Designing a Minibinder for a Bacterial ABM Domain

How can a small protein grip a largely helical surface where hydrophobic side chains lie among histidines and charged residues? Covering the greasy parts releases water, but any polar group buried along the way needs a new partner. That is the problem posed by this site on a bacterial ABM domain-containing protein.

Target sequence: MREHRDKGDPSYYAVIFTSKRTQGDKGYAAMAQHIEELAREQPGFLGIESTQNQQLGITISYWSSLEAIKAWREHPAHKVAQKRGKNEWYKYYAVRICKVESERFFEAN

Starting binder: GVTYDDGVYHLKEPNGAYLWVVDLPDGMVVYFENLEPGLSPEQVRERAEKAVSKVAKIVEKESARARDWVKQVFERLKTVDYSKGSFMIIVKPQ

Predicted starting complex, target first:
């Protein structure tokens, strides 16, 4: 869980993964859980959020540096999931790497 | 049977056991999942051990460096939580 930040905090990055799934689970849920657990252990990992419906899946992961993102993209275990995704899980997907220039935080009682 | 494509060995057993192995110059990644419902953790472990053994024999023939990684994988199989039905093992240089 990310903590509150004020002005002057170091910049960080968001990796935005958007996708449309093929029919059926095909081992997706189990692999996704293992990959998320592994991502949480990676140097530079800051957080992850996701949601999905029938038409669109969105996963946003947050990283302290571009180097951390590159290392995660090239991680051998992540490559297994990437290969399965292209072959079994996704009709299409896009990955966008963004620098976060500012943020605001709100929490209701 | 075992198939190989772009550094990844894949075994798909008729009983629903699926195994992926990545043989790397500096390590190895093993991912296993059992898709057959209703198995006990011990039954899942037995399937995982058999699947890993099959692929390991092939990998060790094709890659002499893999012998040490395979040993580490078998040690790690002793501590896997088989109640989940799937696991990932990553071995890398010490």
């Amino acid at each position: 869980m990310r903590e509150h930040r004020d002005k002057g905090d170091p910049s960080y990055y968001a990796v935005i993964f958007t996708s449309k799934r093929t029919q059926g689970d095909k081992g997706y849920a189990a692999m996704a859980q293992h990959i998320e657990e592994l991502a949480r252990e990676q140097p530079g990992f800051l957080g992850i959020e996701s949601t999905q419906n029938q038409q669109l899946g969105i996963t946003i992961s947050y990283w302290s540096s571009l180097e951390a993102i590159k290392a995660w993209r090239e991680h051998p275990a992540h490559k297994v999931a990437q290969k399965r995704g292209k072959n079994e899980w996704y009709k299409y997907y896009a990955v966008r790497i963004c620098k976060v220039e500012s943020e605001r935080f709100f929490e209701a009682n | 049977g075992v198939t190989y494509d772009d550094g990844v060995y894949h075994l798909k057993e008729p009983n629903g056991a699926y195994l992926w192995v990545v043989d790397l110059p500096d390590g190895m990644v093993v991912y296993f999942e059992n898709l057959e419902p209703g198995l006990s953790p011990e039954q899942v472990r037995e399937r995982a051990e058999k699947a890993v053994s099959k692929v390991a024999k092939i990998v060790e023939k094709e890659s002499a460096r893999a012998r040490d990684w395979v040993k580490q994988v078998f040690e790690r199989l002793k501590t896997v939580d088989y109640s989940k039905g799937s696991f990932m093992i990553i071995v890398k240089p010490q």

The 94-residue binder meets the target mainly through its β-strands. All structures here are predicted, and each outcome comes from comparing modelled interfaces, with nothing measured. Each mutant is compared with the parent sequence, the best design up to that point. Residues belong to the binder unless marked as the target's.

1. Problem: M88, on strand 5, rests against target A77. What does M88→V do? Solution: Predicted affinity falls, and M88 stays. The mutant cannot be placed reliably on the target, perhaps because short, branched valine lacks methionine's reach and flexibility.

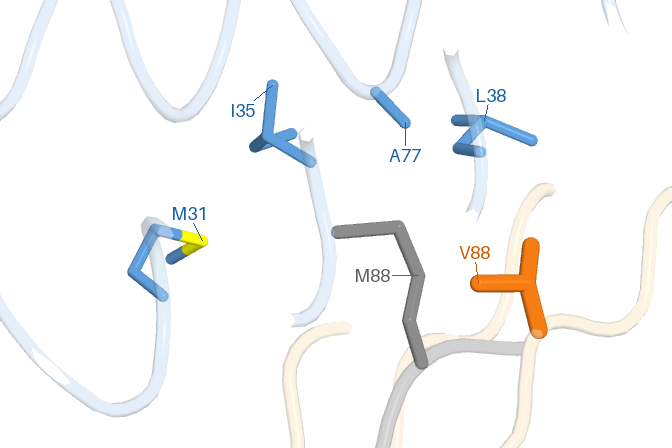
M88→V, with the old side chain in gray, the new one in orange, and target M31, I35, L38 and A77 in blue. Dashes in these pictures mark polar contacts in a single prediction; the text counts only contacts that most of the models share.

2. Problem: S86, on strand 5, hydrogen-bonds to target H34. How does S86→N fare? Solution: Computed binding is essentially unchanged, so the parent sequence stands. Asparagine keeps the hydrogen bond, and M88 gains contact with the same histidine. Either small polar side chain appears adequate.

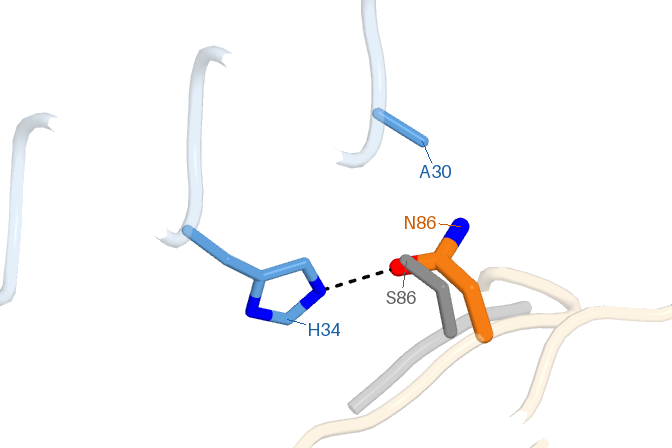
S86→N beside target A30 and H34.

3. Problem: Y31, on strand 4, lies against target M31 and H34. What follows from Y31→T? Solution: The calculation disfavors it. No dependable binding geometry emerges. Threonine keeps a hydroxyl but probably cannot cover the surface that the ring does.

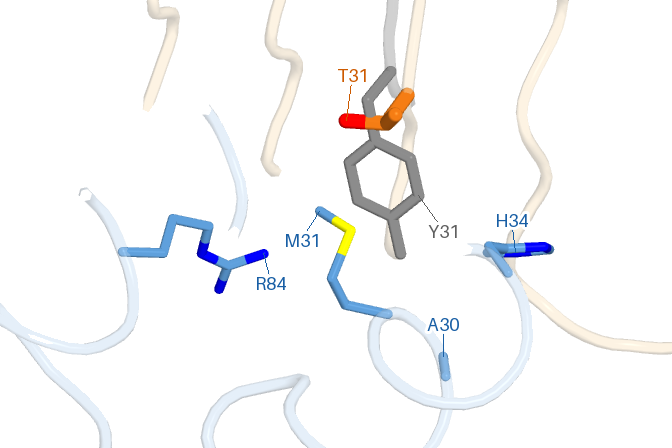
Y31→T with target A30, M31, H34 and R84.

4. Problem: Y31→Q offers target M31 and H34 an amide in place of the ring. What happens? Solution: This mutant underperforms in silico. Its placement is uncertain, which suggests that a flexible polar group is a poor stand-in for an aromatic face.

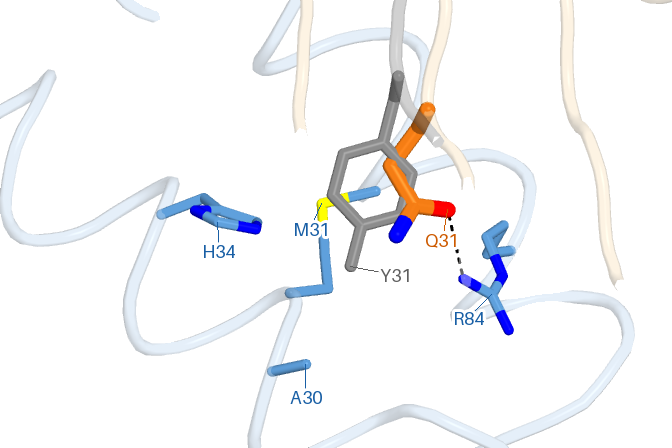
Y31→Q near target A30, M31, H34 and R84.

5. Problem: What if Y31→R puts a long, positive side chain where tyrosine meets those two target residues? Solution: Computed binding goes down, and Y31 remains. The complex is poorly defined. Besides losing the ring, the binder may be repelled by nearby target R84.

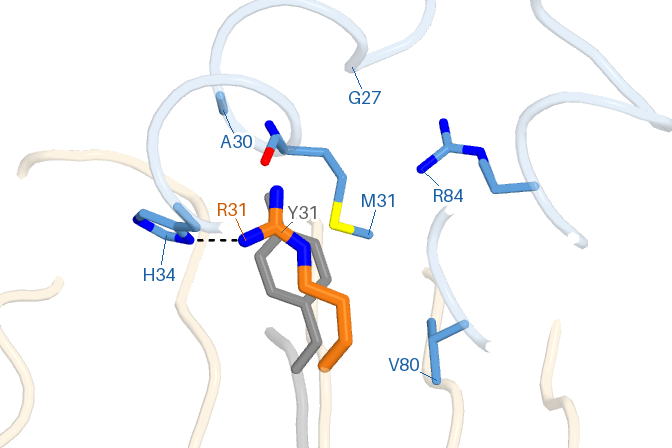
Y31→R among target G27, A30, M31, H34, V80 and R84.

6. Problem: F87, on strand 5, only grazes target H34. What is the effect of F87→S? Solution: Predicted affinity rises, and this mutant becomes the parent sequence. Serine is just as marginal a contact, but elsewhere D6 gains a salt bridge to target K79, and V8 meets target P76 and V80. W20 loses target R84, while V29 and M88 lose target A77. The benefit seems indirect, since the contacts at position 87 do not explain it.

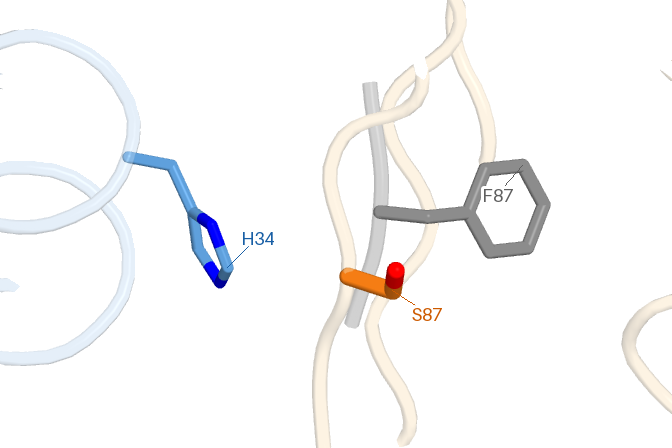
F87→S next to target H34.

7. Problem: W20, on strand 3, now covers target M31, A77 and V80. How does W20→V compare? Solution: It is strongly disfavored by the calculation and is dropped. No convincing bound arrangement appears. Valine is hydrophobic too, but likely too small to span the patch beneath the indole.

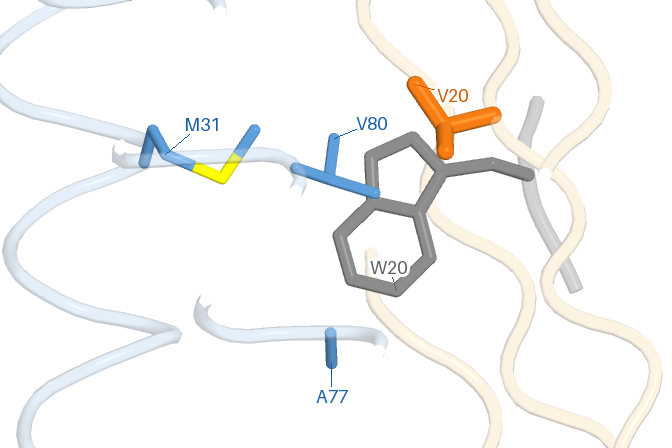
W20→V with target M31, A77 and V80.

8. Problem: In this parent sequence, M88 touches target H34 and L38. What comes of M88→Y? Solution: Computed binding goes down sharply, so methionine is kept. Tyrosine reaches target H34, I35, L38 and A77, but the binder shifts. W20 gains target R84 and V29 gains target P76, while the D6 salt bridge and the V8 contacts with target P76 and V80 disappear. The rigid ring may fit only at the expense of the wider interface.

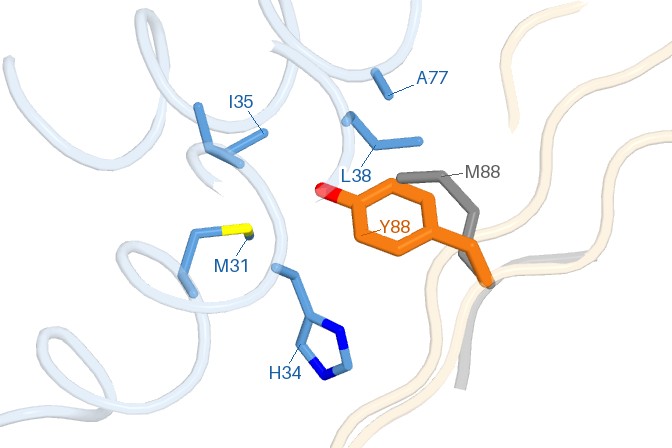
M88→Y with target M31, H34, I35, L38 and A77, the old binder overlaid on the new pose.

9. Problem: D5 (strand 1) and E33 (strand 4) form salt bridges with target K83 and R84, respectively, and L24 (strand 3) contacts target H75 and P76. What does D5→L/L24→F/E33→Q do? Solution: Predicted affinity falls steeply, and none of the three is kept. The model gives no trustworthy contacts. Removing two acids opposite a basic helix is a plausible cause, as is crowding by phenylalanine, but these effects cannot be separated.

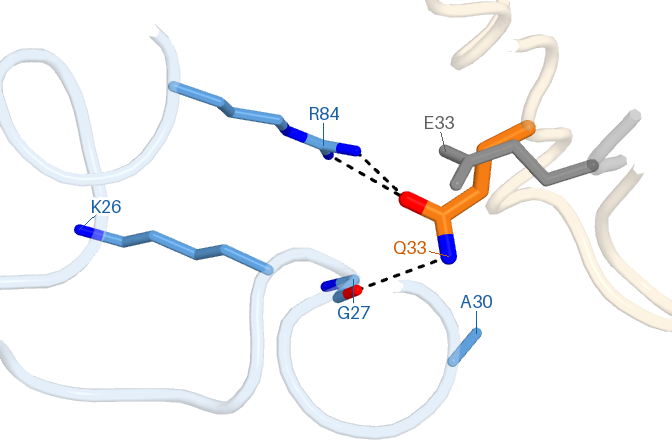
E33→Q with target K26, G27, A30 and R84.

10. Problem: L24→A alone shortens the side chain that meets target H75 and P76. What is the result? Solution: The mutant outperforms the parent sequence in silico and replaces it. Alanine still touches target P76, and the binder moves. V8 trades target P76 and V80 for target K83, W20 regains target R84, and V29 meets target P76, although D6 loses its salt bridge. Less bulk may let the strands settle more comfortably against the helix.

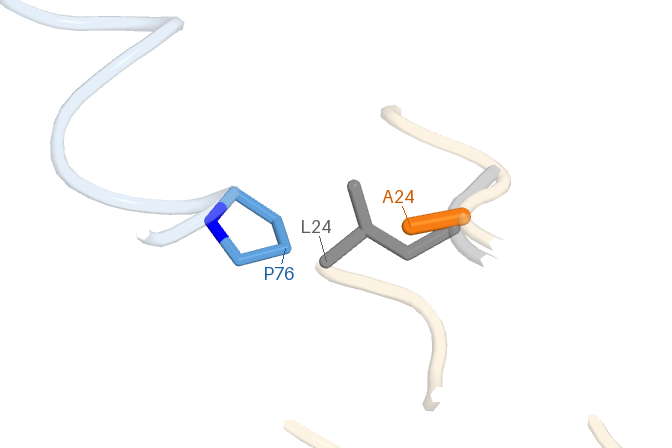
L24→A beside target P76, with the old binder superimposed on the new pose.

11. Problem: D5 lies against target K83 and pairs with its charge, loop residue D6 has a backbone hydrogen bond with target K79, and W20 covers target V80 and R84. How does D5→Y/D6→E/W20→Q fare? Solution: The calculation disfavors it heavily, and the parent sequence stands. Y5 hydrogen-bonds to target N87, E6 takes over the contact and salt bridge with target K83, and Y18 meets target R84. Q20 touches target V80 and hydrogen-bonds to its backbone. Losing the indole may outweigh these gains, in line with mutant 7, though no substitution is isolated here.

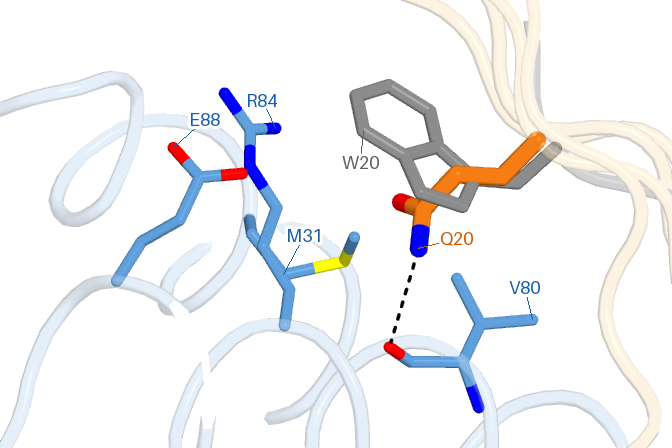
W20→Q with target M31, V80, R84 and E88.

12. Problem: D26, in a loop, just brushes target P76. What does D26→E change? Solution: Predicted affinity holds about level, and D26 stays. The longer glutamate does lean on the proline, but that contact apparently adds little.

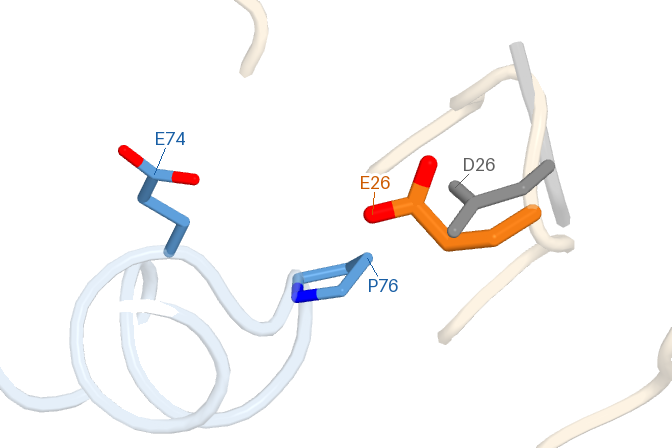
D26→E near target E74 and P76.

13. Problem: M88 now sits against target H34 and A77. What happens with M88→S? Solution: The mutant underperforms badly in silico and is set aside. Its position on the target is unresolved. Together with valine and tyrosine, serine suggests that this spot suits a side chain that is at once long, nonpolar and pliable.

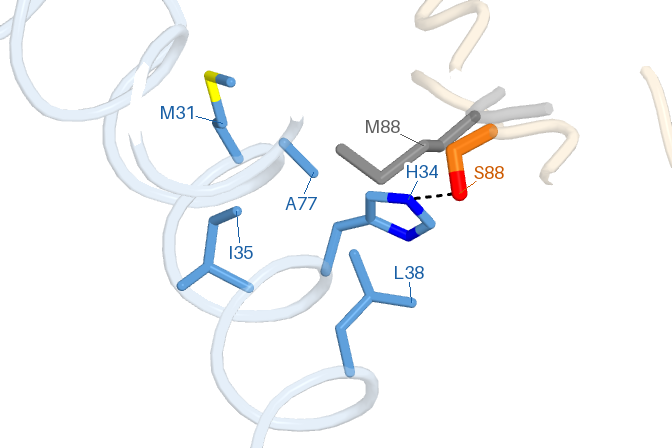
M88→S among target M31, H34, I35, L38 and A77.

14. Problem: G27, on strand 4, makes no consistent contact with the target. What follows from G27→M? Solution: Computed binding goes up, and M27 joins the parent sequence. Methionine lies against target H75 and P76, probably burying ring surfaces that glycine, with no side chain, cannot reach.

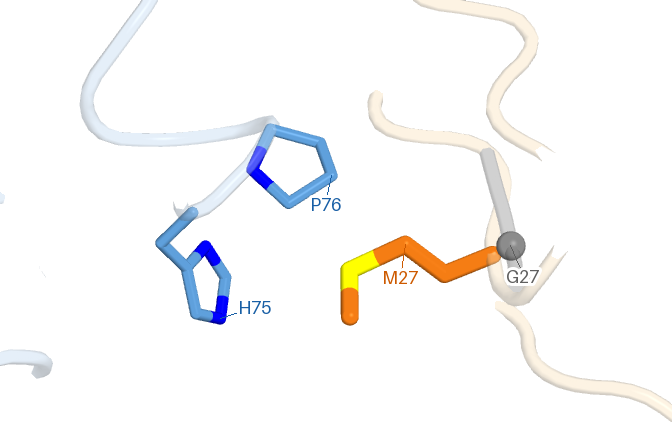
G27→M with target H75 and P76.

15. Problem: S87 scarcely reaches target H34. How does S87→A compare? Solution: The calculation has no clear preference, so serine remains. Alanine is equally peripheral. The gain in mutant 6 therefore seems to come from removing phenylalanine rather than adding a hydroxyl.

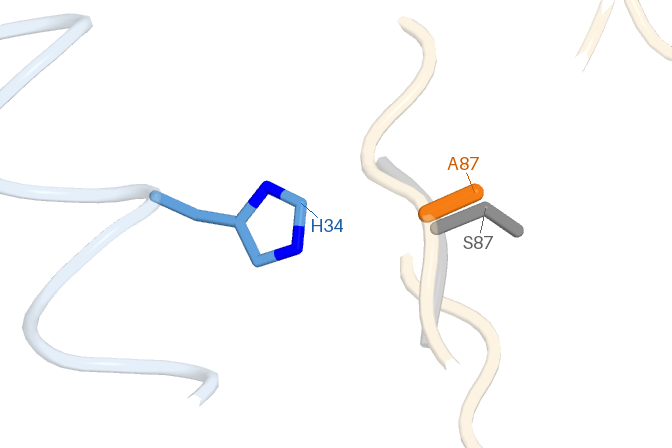
S87→A beside target H34.

16. Problem: Y31 still rests on target M31 and H34. What does the nonpolar substitution Y31→M do? Solution: Predicted affinity falls, and tyrosine is retained. The new methionine touches target M31, A77 and V80 but leaves the histidine. V8 moves from target K79 and K83 to target V80, M88 gains target L38, and D6 loses its backbone hydrogen bond. Hydrophobicity alone apparently cannot replace a ring against target H34.

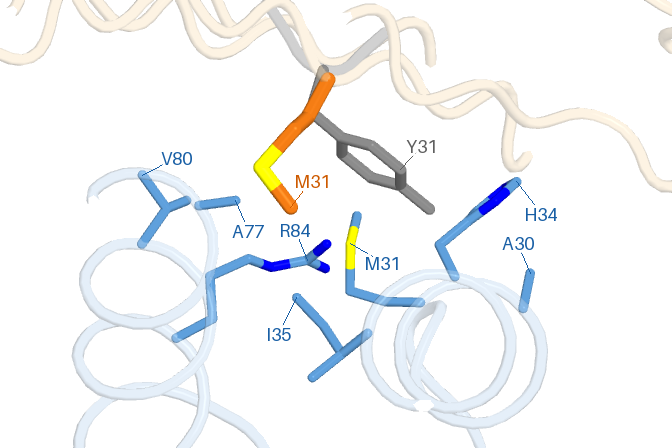
Binder Y31→M among target A30, M31, H34, I35, A77, V80 and R84.

17. Problem: D5 forms a salt bridge with target K83. What is the effect of D5→T? Solution: The two sequences perform about equally in silico, and D5 is kept. Threonine hydrogen-bonds to the lysine, while D6 loses its backbone bond with target K79. A neutral polar partner seems sufficient here.

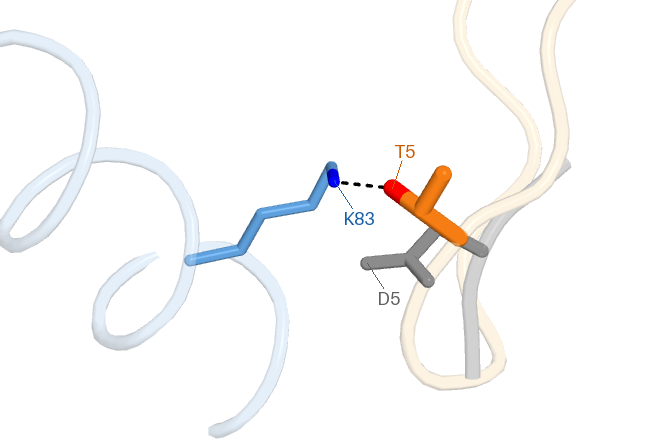
D5→T next to target K83.

18. Problem: V8 (strand 2) touches target K79 and K83, D23 (strand 3) has no lasting target contact, and S86 hydrogen-bonds to target H34. What comes of V8→I/D23→N/S86→H? Solution: The calculation favors this mutant, and all three substitutions carry forward. I8 fits against target V80 and K83, and N23 still has no regular partner. H86 keeps the hydrogen bond while also pressing on target A30 and H34, and D6 loses its backbone bond with target K79. Fuller packing at positions 8 and 86 is a reasonable explanation, but no single substitution can be credited.

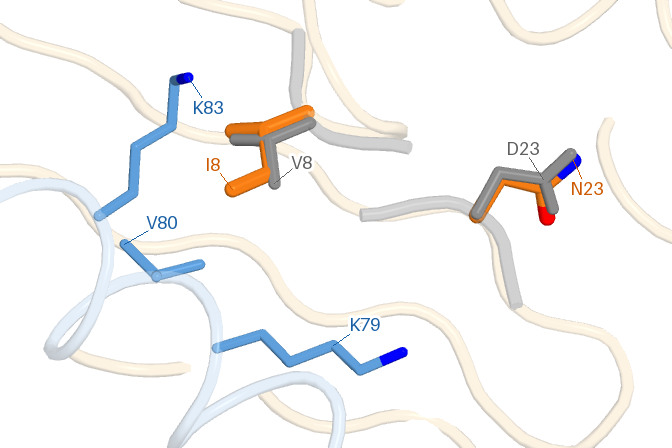
V8→I/D23→N with target K79, V80 and K83.

19. Problem: Y31→E replaces the ring on target M31 and H34 with an acid. How does it fare? Solution: Computed binding goes down by a wide margin, and Y31 stays. Glutamate touches target M31 and V80, but neither it nor M88 now contacts target H34. The cost of placing a charge among nonpolar groups probably compounds the loss of the ring.

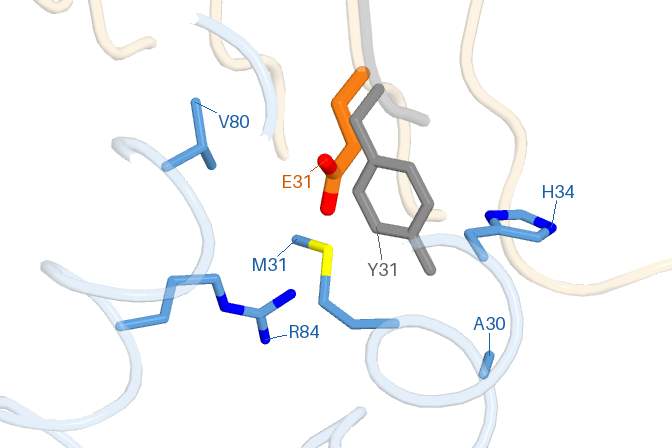
Y31→E with target A30, M31, H34, V80 and R84.

The best design overall is mutant 18, which differs from the start by V8→I/D23→N/L24→A/G27→M/S86→H/F87→S. It far outperforms the starting binder in silico, and its interface is predicted with confidence.

Final binder: GVTYDDGIYHLKEPNGAYLWVVNAPDMMVVYFENLEPGLSPEQVRERAEKAVSKVAKIVEKESARARDWVKQVFERLKTVDYSKGHSMIIVKPQ

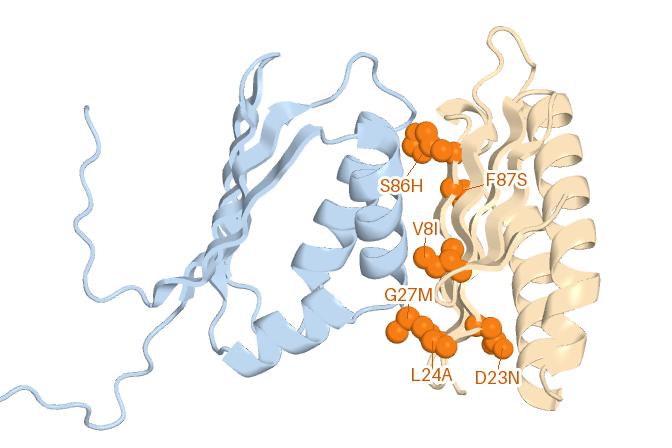
The whole final complex, with the target in pale blue, the binder in pale orange and the side chains that differ from the start as orange spheres.

The predictions favor a binder built around three large side chains: tryptophan at position 20 over target V80 and R84, tyrosine at 31 against target M31 and H34, and flexible methionine at 88 against target H34 and A77. Nonpolar contacts surround them. V22, a small A24, M27 and V29 gather around target P76, with M27 also reaching target H75, while I90 meets target L38. I8 lies on target V80 and K83, though it is tested only in combination.

Among the polar contacts, the favored designs keep a hydrogen-bonding side chain at position 86 for target H34 and an acid at 33 for target R84. At position 5, aspartate and threonine serve target K83 about equally, and position 87 does better when small. The calculations argue against shrinking W20, giving Y31 a nonaromatic replacement (especially an acidic one), or exchanging M88 for either a short side chain or a bulky ring. Where those three positions are changed, new contacts do not make up for the loss in predicted affinity.